A lysine in a loop is the landmark of this site, met at once by an aromatic ring, an amide and an acid from an antibody's light chain. The target is a sulfurtransferase TusA family protein from Thermoprotei, possibly just one domain of it. Every structure and binding effect described here is computed, not measured.

The target sequence: MKGHPNENLVISYKIDKVIDARGVMCPGPILMLTSTLTNMPQGSIIMVIARDPAFEEDLKSWSAYSGNEILDIKRSGEEIIAIIRKNR

The starting antibody Fv: VH: EVQLQQSGAELVRPGASVKLSCTASGFTDTYSYIHWVKQRPEQGLEWIGRINTDSGNTEYDPSFQGKATITADTSSNTAYLELSSLTSEDTAVYYCTRLEYIGGRLMDYWGQGTSVTVSS VL: DIQMTQSPASLSASVGETVTITCRASGNIGFNLAWYQQKQGKSPQLLVYNADNLADGVPSRFSGSGSGTQYSLKINSLQPEDFGSYYCQHYSYLRSSTFGGGTKLEVK

Backbone model:
Amino acid sequence: MKGHPNENLVISYKIDKVIDARGVMCPGPILMLTSTLTNMPQGSIIMVIARDPAFEEDLKSWSAYSGNEILDIKRSGEEIIAIIRKNR
Amino acid sequence: EVQLQQSGAELVRPGASVKLSCTASGFTDTYSYIHWVKQRPEQGLEWIGRINTDSGNTEYDPSFQGKATITADTSSNTAYLELSSLTSEDTAVYYCTRLEYIGGRLMDYWGQGTSVTVSS
Amino acid sequence: DIQMTQSPASLSASVGETVTITCRASGNIGFNLAWYQQKQGKSPQLLVYNADNLADGVPSRFSGSGSGTQYSLKINSLQPEDFGSYYCQHYSYLRSSTFGGGTKLEVK
């Protein structure tokens, strides 16, 4: 059906890197995110795509610990899409 | 040093299938997509689909569902494009491509292309 | 899905001229637009991503602009190596991607 808002998911940020962590169980997506950010400049914006239901809570804890910012979290079906900015 | 190396040209008959390969070397990260792109003679680019080489997750353009199957073998860093039920419309050059973010800059890498000719 | 309308389909210009190629998306695609150059007989190469970010190694005479549904690639002071074909591409992180129909840029 045309016109479904969530079927053409518009991302309001310029994404510098996408991490597709679908099929990876926690803490794997957070480990992938941490490894990727190590080599990226401050201010970089990363998208993580995950399916593990624990990912959102793990990401929030990681954000608080690491000082990196969660800009947005969206859900599309089983997928969890998080947008993160490297602050440090 | 960083490259995507594609398999050689194919001459095939209508109705057959063909499987093309794209081997990545020199890349430093493992969390990336390999995309496949079709270009018919004297025509533009058509996106076929992509695969995450770690998870096997795929996405296809709707016009290629049922025509194209994308797979990967992480142990050999190789992605594959299989085309089924070949017709003259499948005669084209097929490219694989990948993006990588290095040192604050986005880099694209393309294979050299594989020519597929479907002739009766 | 999103359809991309690229114009013009062909364009003749002289070295030193400034040209603009446009793409229109059938729906809002935000910043998810890239521009590629393809020289005769070669693989495509990325010029612009995120609508206006130059890819590594791309000369500053190239610039992208736009957001929403309207996008442009501008080439200031054409050089002999700039002749060839240009494609816009909408890309999605969850769904399919779509190329525009292309623009063939030929020397006048």

Numbering runs sequentially along each chain. Antibody residues are marked heavy or light, and all others are the target's. The landmark is Lys14, contacted by light Phe31, Asn50 and Asp52. The heavy chain meets the target's Lys17, Asp20 and Arg22. Each round is compared with the parent sequence, the best design so far.

## Round 1

What do heavy Tyr101Trp, light Asn28Glu and light Leu94Gly do together? The variant scores far below the parent sequence, with no reliable docking. Heavy Tyr101 rests on Asp16, Met40 and Pro41, where tryptophan may be too bulky. Glycine removes the side chain that light Leu94 sets against Ile49 and Ile81, while light Asn28 only grazes the target.

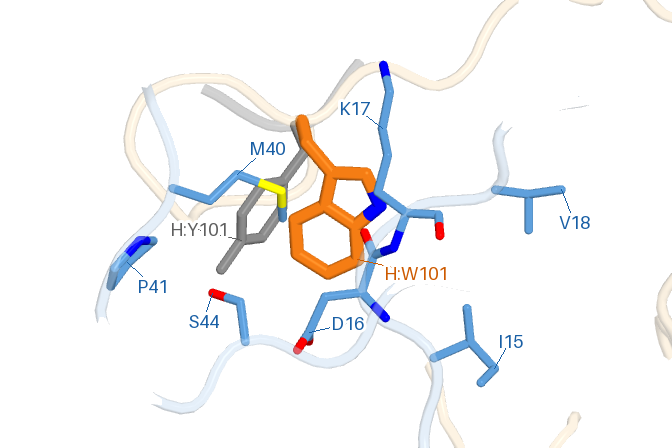
Heavy Tyr101Trp near Asp16, Met40 and Pro41, with the old side chain gray, the new one orange and target residues blue. Dashes in these pictures mark polar contacts in a single prediction; only those that persist from model to model count as bonds in the text.

## Round 2

How does heavy Tyr31Asn fare with light Tyr93Ser? This is expected to be a much weaker binder, and no trustworthy complex emerges. Heavy Tyr31 lies on Met32, and light Tyr93 covers Ile15, Val18 and Met47. Small polar side chains probably leave these greasy surfaces bare.

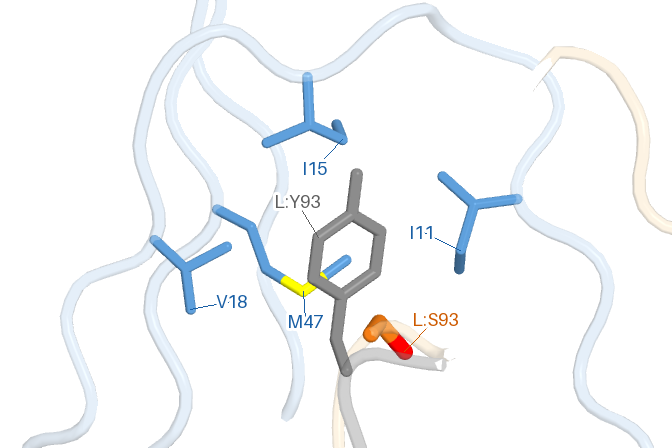
Light Tyr93Ser beside Ile15, Val18 and Met47.

## Round 3

What follows from heavy Tyr31Ile, Asn52Arg and Asn57Gln? The design scores far below its parent, and its placement is uncertain. The swaps disturb ring packing on Met32, heavy Asn52's hydrogen bonds to Asp20 and heavy Asn57's to Arg22. Arginine could pair with Asp20, but may be too long or be repelled by Arg22.

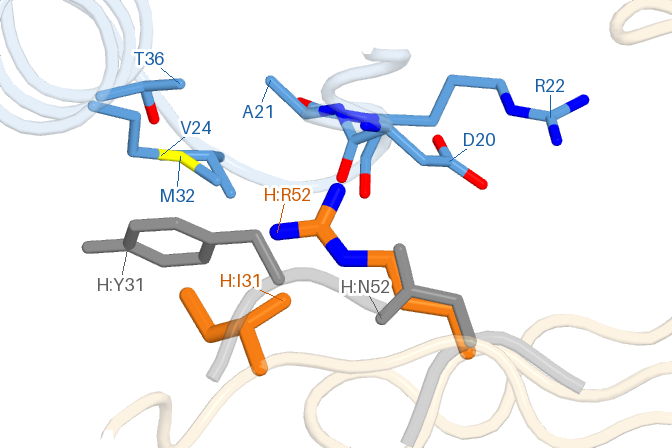
Heavy Asn52Arg and Tyr31Ile near Asp20, Arg22 and Met32.

## Round 4

Suppose CDR-L3 takes light Tyr93Arg, Leu94Gln and Arg95Tyr: what then? A much weaker binder is expected, without a dependable binding position. The first two swaps put polar groups where the parent meets hydrophobic residues such as Val18 and Ile49, which is probably costly. Light Arg95 merely brushes Glu7.

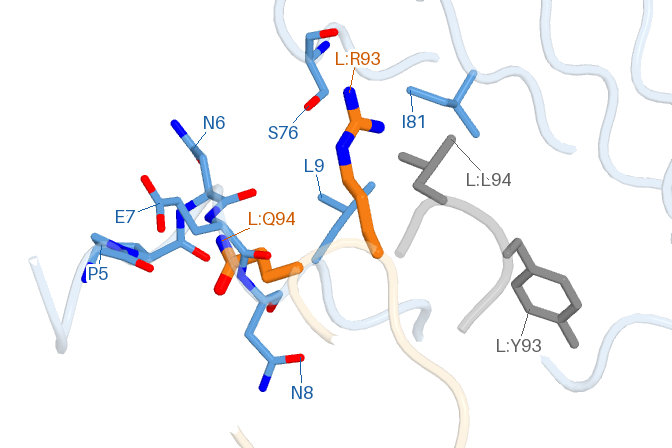
Light Tyr93Arg and Leu94Gln near Glu7 and Ile81.

## Round 5

What about light Tyr93Ser with light Leu94Pro? The pair scores far below the parent sequence and finds no convincing fit. Serine again gives up the ring on Ile15, Val18 and Met47. Proline has less reach toward Ile49 and Ile81 than leucine, and may also bend the loop.

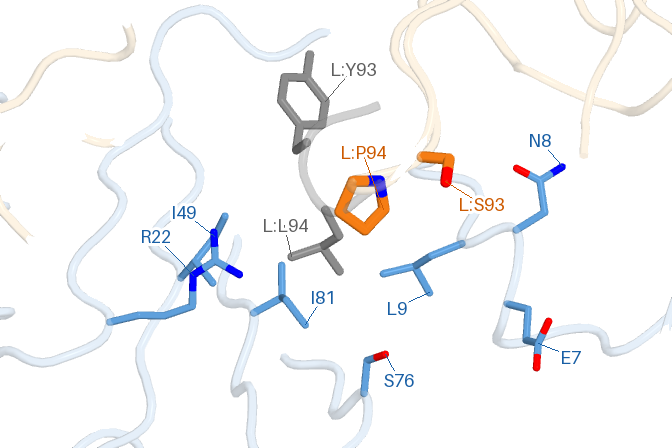
Light Leu94Pro and Tyr93Ser near Ile49 and Ile81.

## Round 6

How does the antibody respond to light Asn32Gln and Tyr93Phe? It is expected to be a stronger binder, and becomes the parent sequence. Light Gln32 reaches Val10, where the shorter asparagine had no steady contact. Light Phe93 keeps Ile15 and Val18, though not Met47, and shedding the hydroxyl plausibly suits that nonpolar patch.

The wider interface shifts too. Heavy Gly104 gains a backbone hydrogen bond with Asn39, heavy Tyr33 loses Asp20, and light Leu94 now lies against Asn6, Glu7 and Val10. Neither swap can take the credit alone.

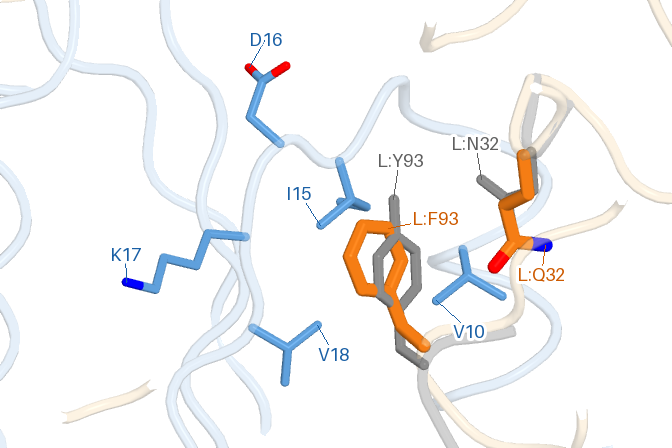
Light Tyr93Phe and Asn32Gln beside Val10, Ile15 and Val18.

## Round 7

What comes of light Phe93Met and Leu94His? The result scores far below the new parent, with no reliable docking. Methionine is hydrophobic but lacks the flat, rigid face that light Phe93 offers Ile15 and Val18. Histidine also brings polarity to the contact with Val10.

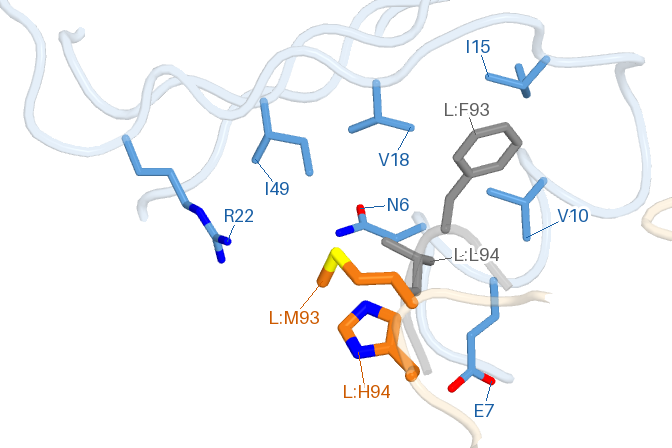
Light Phe93Met and Leu94His near Val10, Ile15 and Val18.

## Round 8

Where do heavy Asp29Phe, light Phe31Gly and light Phe93Ile lead? They give what is expected to be a much weaker binder, one that cannot be placed with confidence. Heavy Asp29 can no longer form its salt bridge with Lys17, and the light-chain rings on Lys14 and on Ile15 and Val18 are gone. Any of these losses could matter.

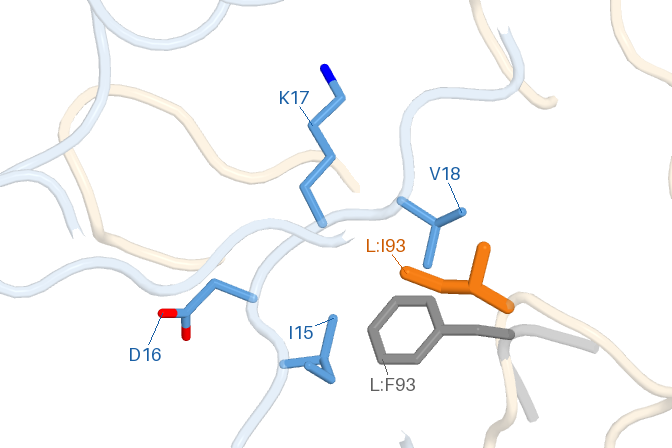
Light Phe93Ile beside Ile15 and Val18.

## Round 9

What is the effect of heavy Tyr101Phe plus light Phe31Lys? The variant scores far below the parent, and its binding position is unresolved. Heavy Tyr101, now on Asn39, Met40 and Pro41, loses only its hydroxyl. The likelier trouble is light Lys31, which replaces a ring lying against Lys14 with a like charge.

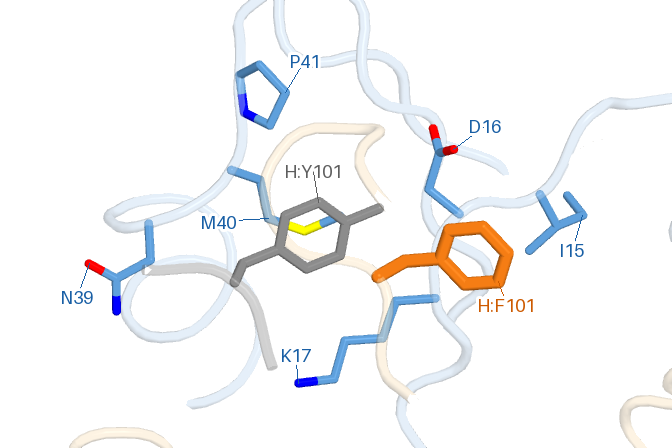
Heavy Tyr101Phe near Asn39, Met40 and Pro41.

## Round 10

And heavy Asp29Phe with light Phe31Ser? A much weaker binder is expected, again without a credible complex. Light Phe93 stays this time, so the remaining changes suffice: removing the acid that pairs with Lys17 and the ring that covers Lys14. Their shares cannot be separated.

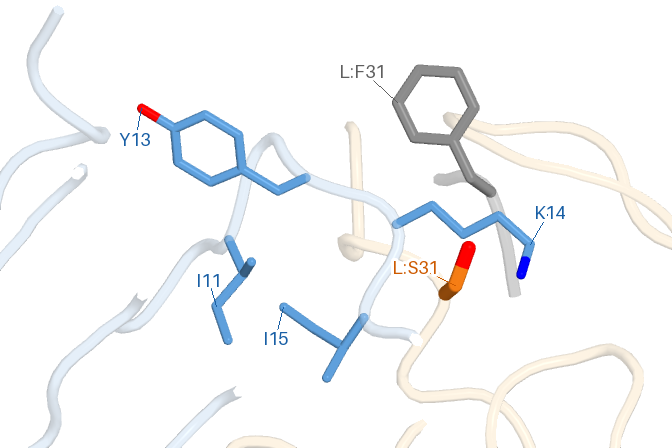
Light Phe31Ser beside Tyr13 and Lys14.

## Round 11

How do heavy Tyr31Phe, heavy Tyr101Val and light Ala51Asn combine? They score far below the parent sequence, leaving the docking uncertain. Phenylalanine keeps a ring for Met32, while valine offers less surface to Asn39, Met40 and Pro41. Light Ala51 has no steady contact, though it sits between residues of the loop facing Lys14. The contacts do not identify the cause.

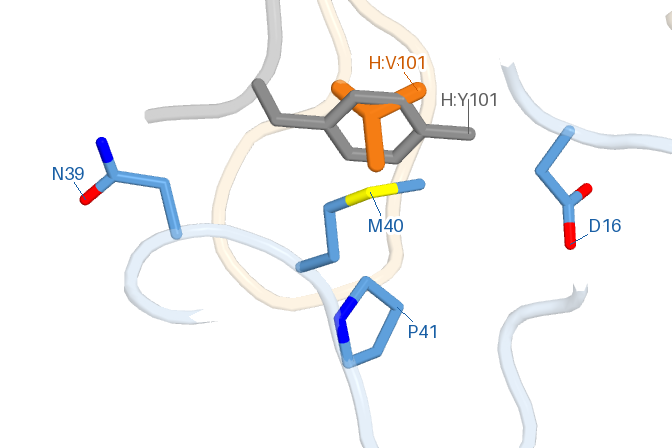
Heavy Tyr101Val near Asn39, Met40 and Pro41.

## Round 12

What happens with light Asn53Gly and Phe93Lys? The design is expected to be a much weaker binder and settles into no clear position. Glycine removes the amide of light Asn53, a residue that hydrogen-bonds to Lys14. Lysine puts a charge against Ile15 and Val18, probably a poor match.

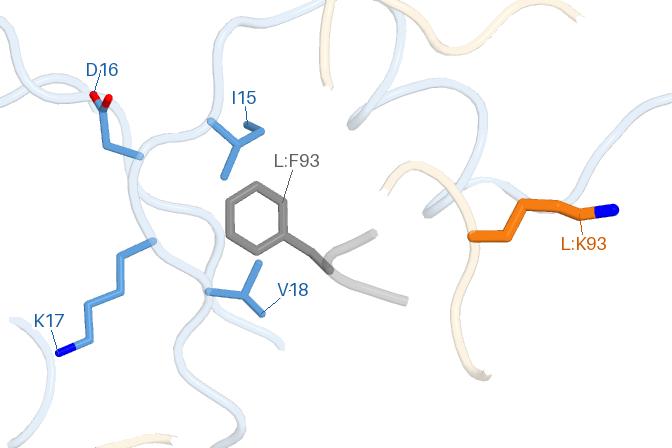
Light Phe93Lys beside Ile15 and Val18.

## Round 13

What do heavy Ile102Phe and light Asp52Leu bring? This variant scores far below its parent, with no trustworthy fit. Heavy Ile102 only skims Asn39, although a ring could crowd it. The clearer loss is light Asp52's salt bridge with Lys14, which leucine cannot supply.

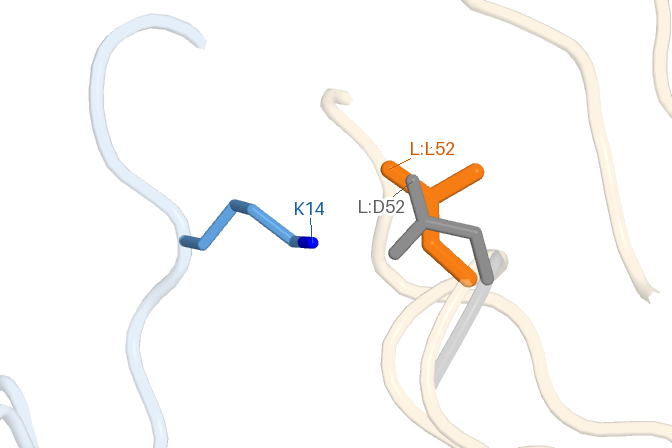
Light Asp52Leu beside Lys14.

## Round 14

What results from heavy Tyr31Phe, Tyr101Val and Leu106Arg? This is expected to be a stronger binder, and it takes over as the parent sequence. Heavy Arg106 hydrogen-bonds to the backbone of Ile15 and Asp16, where leucine made no steady contact. Its long side chain and donor-rich tip suit backbone carbonyls. Heavy Phe31 stays on Met32, while heavy Val101 only grazes the target. Heavy Tyr33 regains its bond to Asp20, and light Gln32 leaves Val10.

Round 11 shares the first two swaps, so the difference lies in adding heavy Arg106, keeping light Ala51, or both.

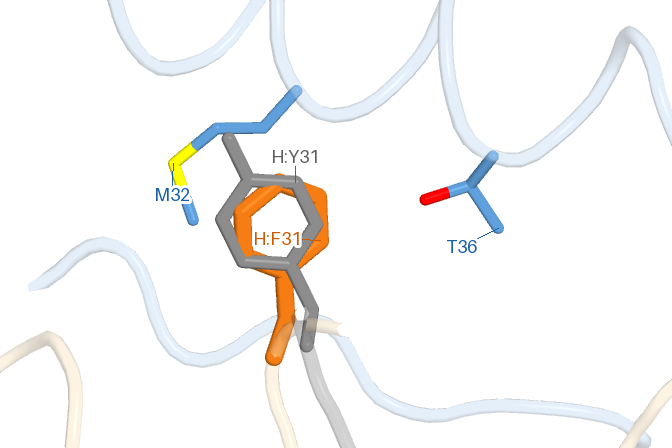
Heavy Tyr31Phe beside Met32 and Thr36.

## Round 15

How do light Phe31His and Ser96Pro compare? They score below the parent sequence. Light Phe31 spreads over Ser12, Tyr13 and Lys14 and forms a backbone hydrogen bond with Ile11. The smaller, more polar histidine keeps only Lys14, which may explain the drop. Light position 96 has no steady contact either way, and heavy Asn57 trades Arg22 for Asp20.

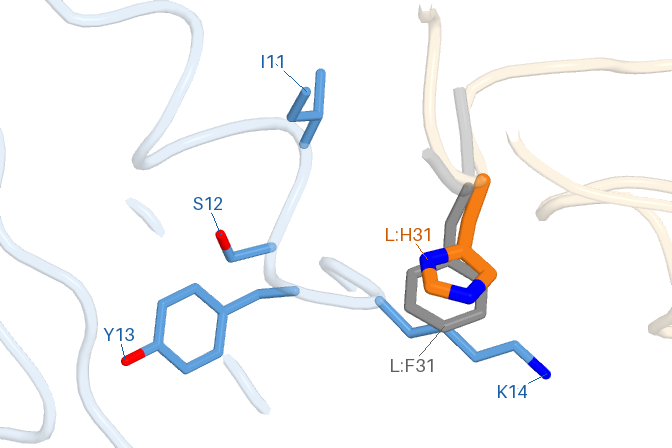
Light Phe31His beside Ile11, Ser12, Tyr13 and Lys14.

## Round 16

What if heavy Thr53Pro joins light Phe31His and Ser96Pro? The variant scores about level with the parent sequence, which stays. Light His31 again holds only Lys14. Heavy Thr30 gains a hydrogen bond to Thr36, and heavy Phe31 moves from Met32 to Asp20. Heavy Pro53, the only difference from round 15, has no steady contact, so it seems to compensate indirectly, perhaps by reshaping its loop.

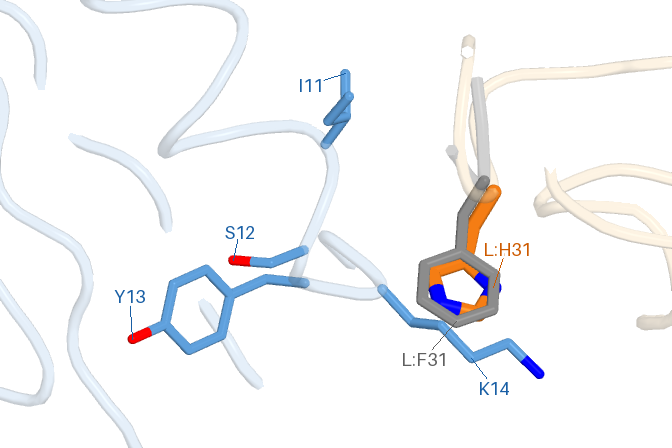
Light Phe31His with the target stretch from Ile11 to Lys14.

## Round 17

How does light Phe31His do alongside light Ser92Gly? A much weaker binder is expected, with no reliable docking. Histidine still docks in the previous two rounds, so it is unlikely to be the whole cause. Light Ser92 hardly reaches Glu7, but glycine might loosen the loop carrying light Phe93.

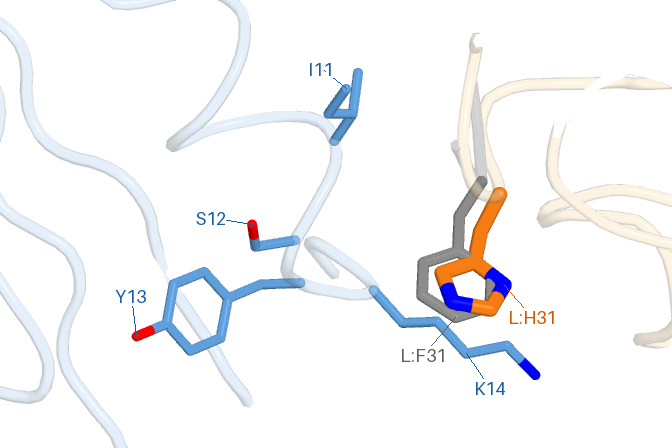
Light Phe31His near Ser12, Tyr13 and Lys14.

## What this target wants

The best design comes from round 14 and carries heavy Tyr31Phe, Tyr101Val and Leu106Arg with light Asn32Gln and Tyr93Phe. It scores far above the start, though its predicted interface is only moderately certain.

The final sequence: VH: EVQLQQSGAELVRPGASVKLSCTASGFTDTFSYIHWVKQRPEQGLEWIGRINTDSGNTEYDPSFQGKATITADTSSNTAYLELSSLTSEDTAVYYCTRLEVIGGRRMDYWGQGTSVTVSS VL: DIQMTQSPASLSASVGETVTITCRASGNIGFQLAWYQQKQGKSPQLLVYNADNLADGVPSRFSGSGSGTQYSLKINSLQPEDFGSYYCQHYSFLRSSTFGGGTKLEVK

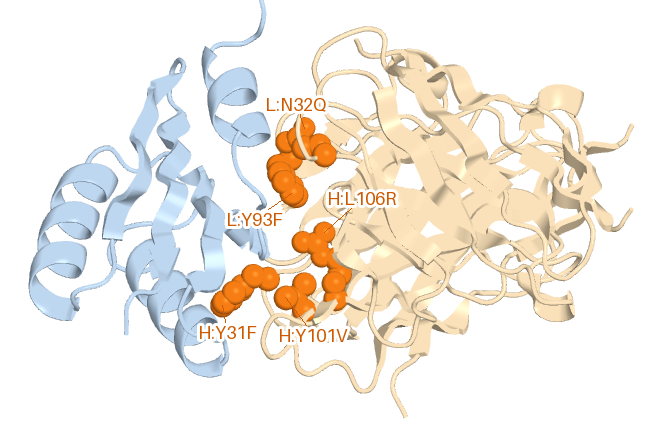
The final complex, with the target pale blue, the antibody pale orange and side chains changed from the start as orange spheres.

The predictions favor aromatic rings at three places: light Phe93 on Val10, Ile15, Val18 and Met47, light Phe31 along Ser12 to Lys14, and heavy Phe31 on Met32. Light Leu94 adds nonpolar packing on Met47, and light Gln32 rests on Ile11.

They also favor acids opposite the lysines, with light Asp52 at Lys14, supported by light Asn50 and Asn53, and heavy Asp29 at Lys17. Heavy Arg106 supplies a long hydrogen-bond donor to the backbone of Ile15 and Asp16, and in its company a small valine is enough at heavy 101. Heavy Tyr33 and Asn57 provide polar partners for Asp20 and Arg22.

The predictions argue against nonaromatic side chains at light 93, small or positive ones at light 31, and hydrophobic replacements for either acid. Because every round combines swaps, these preferences are inferred from patterns rather than established one position at a time.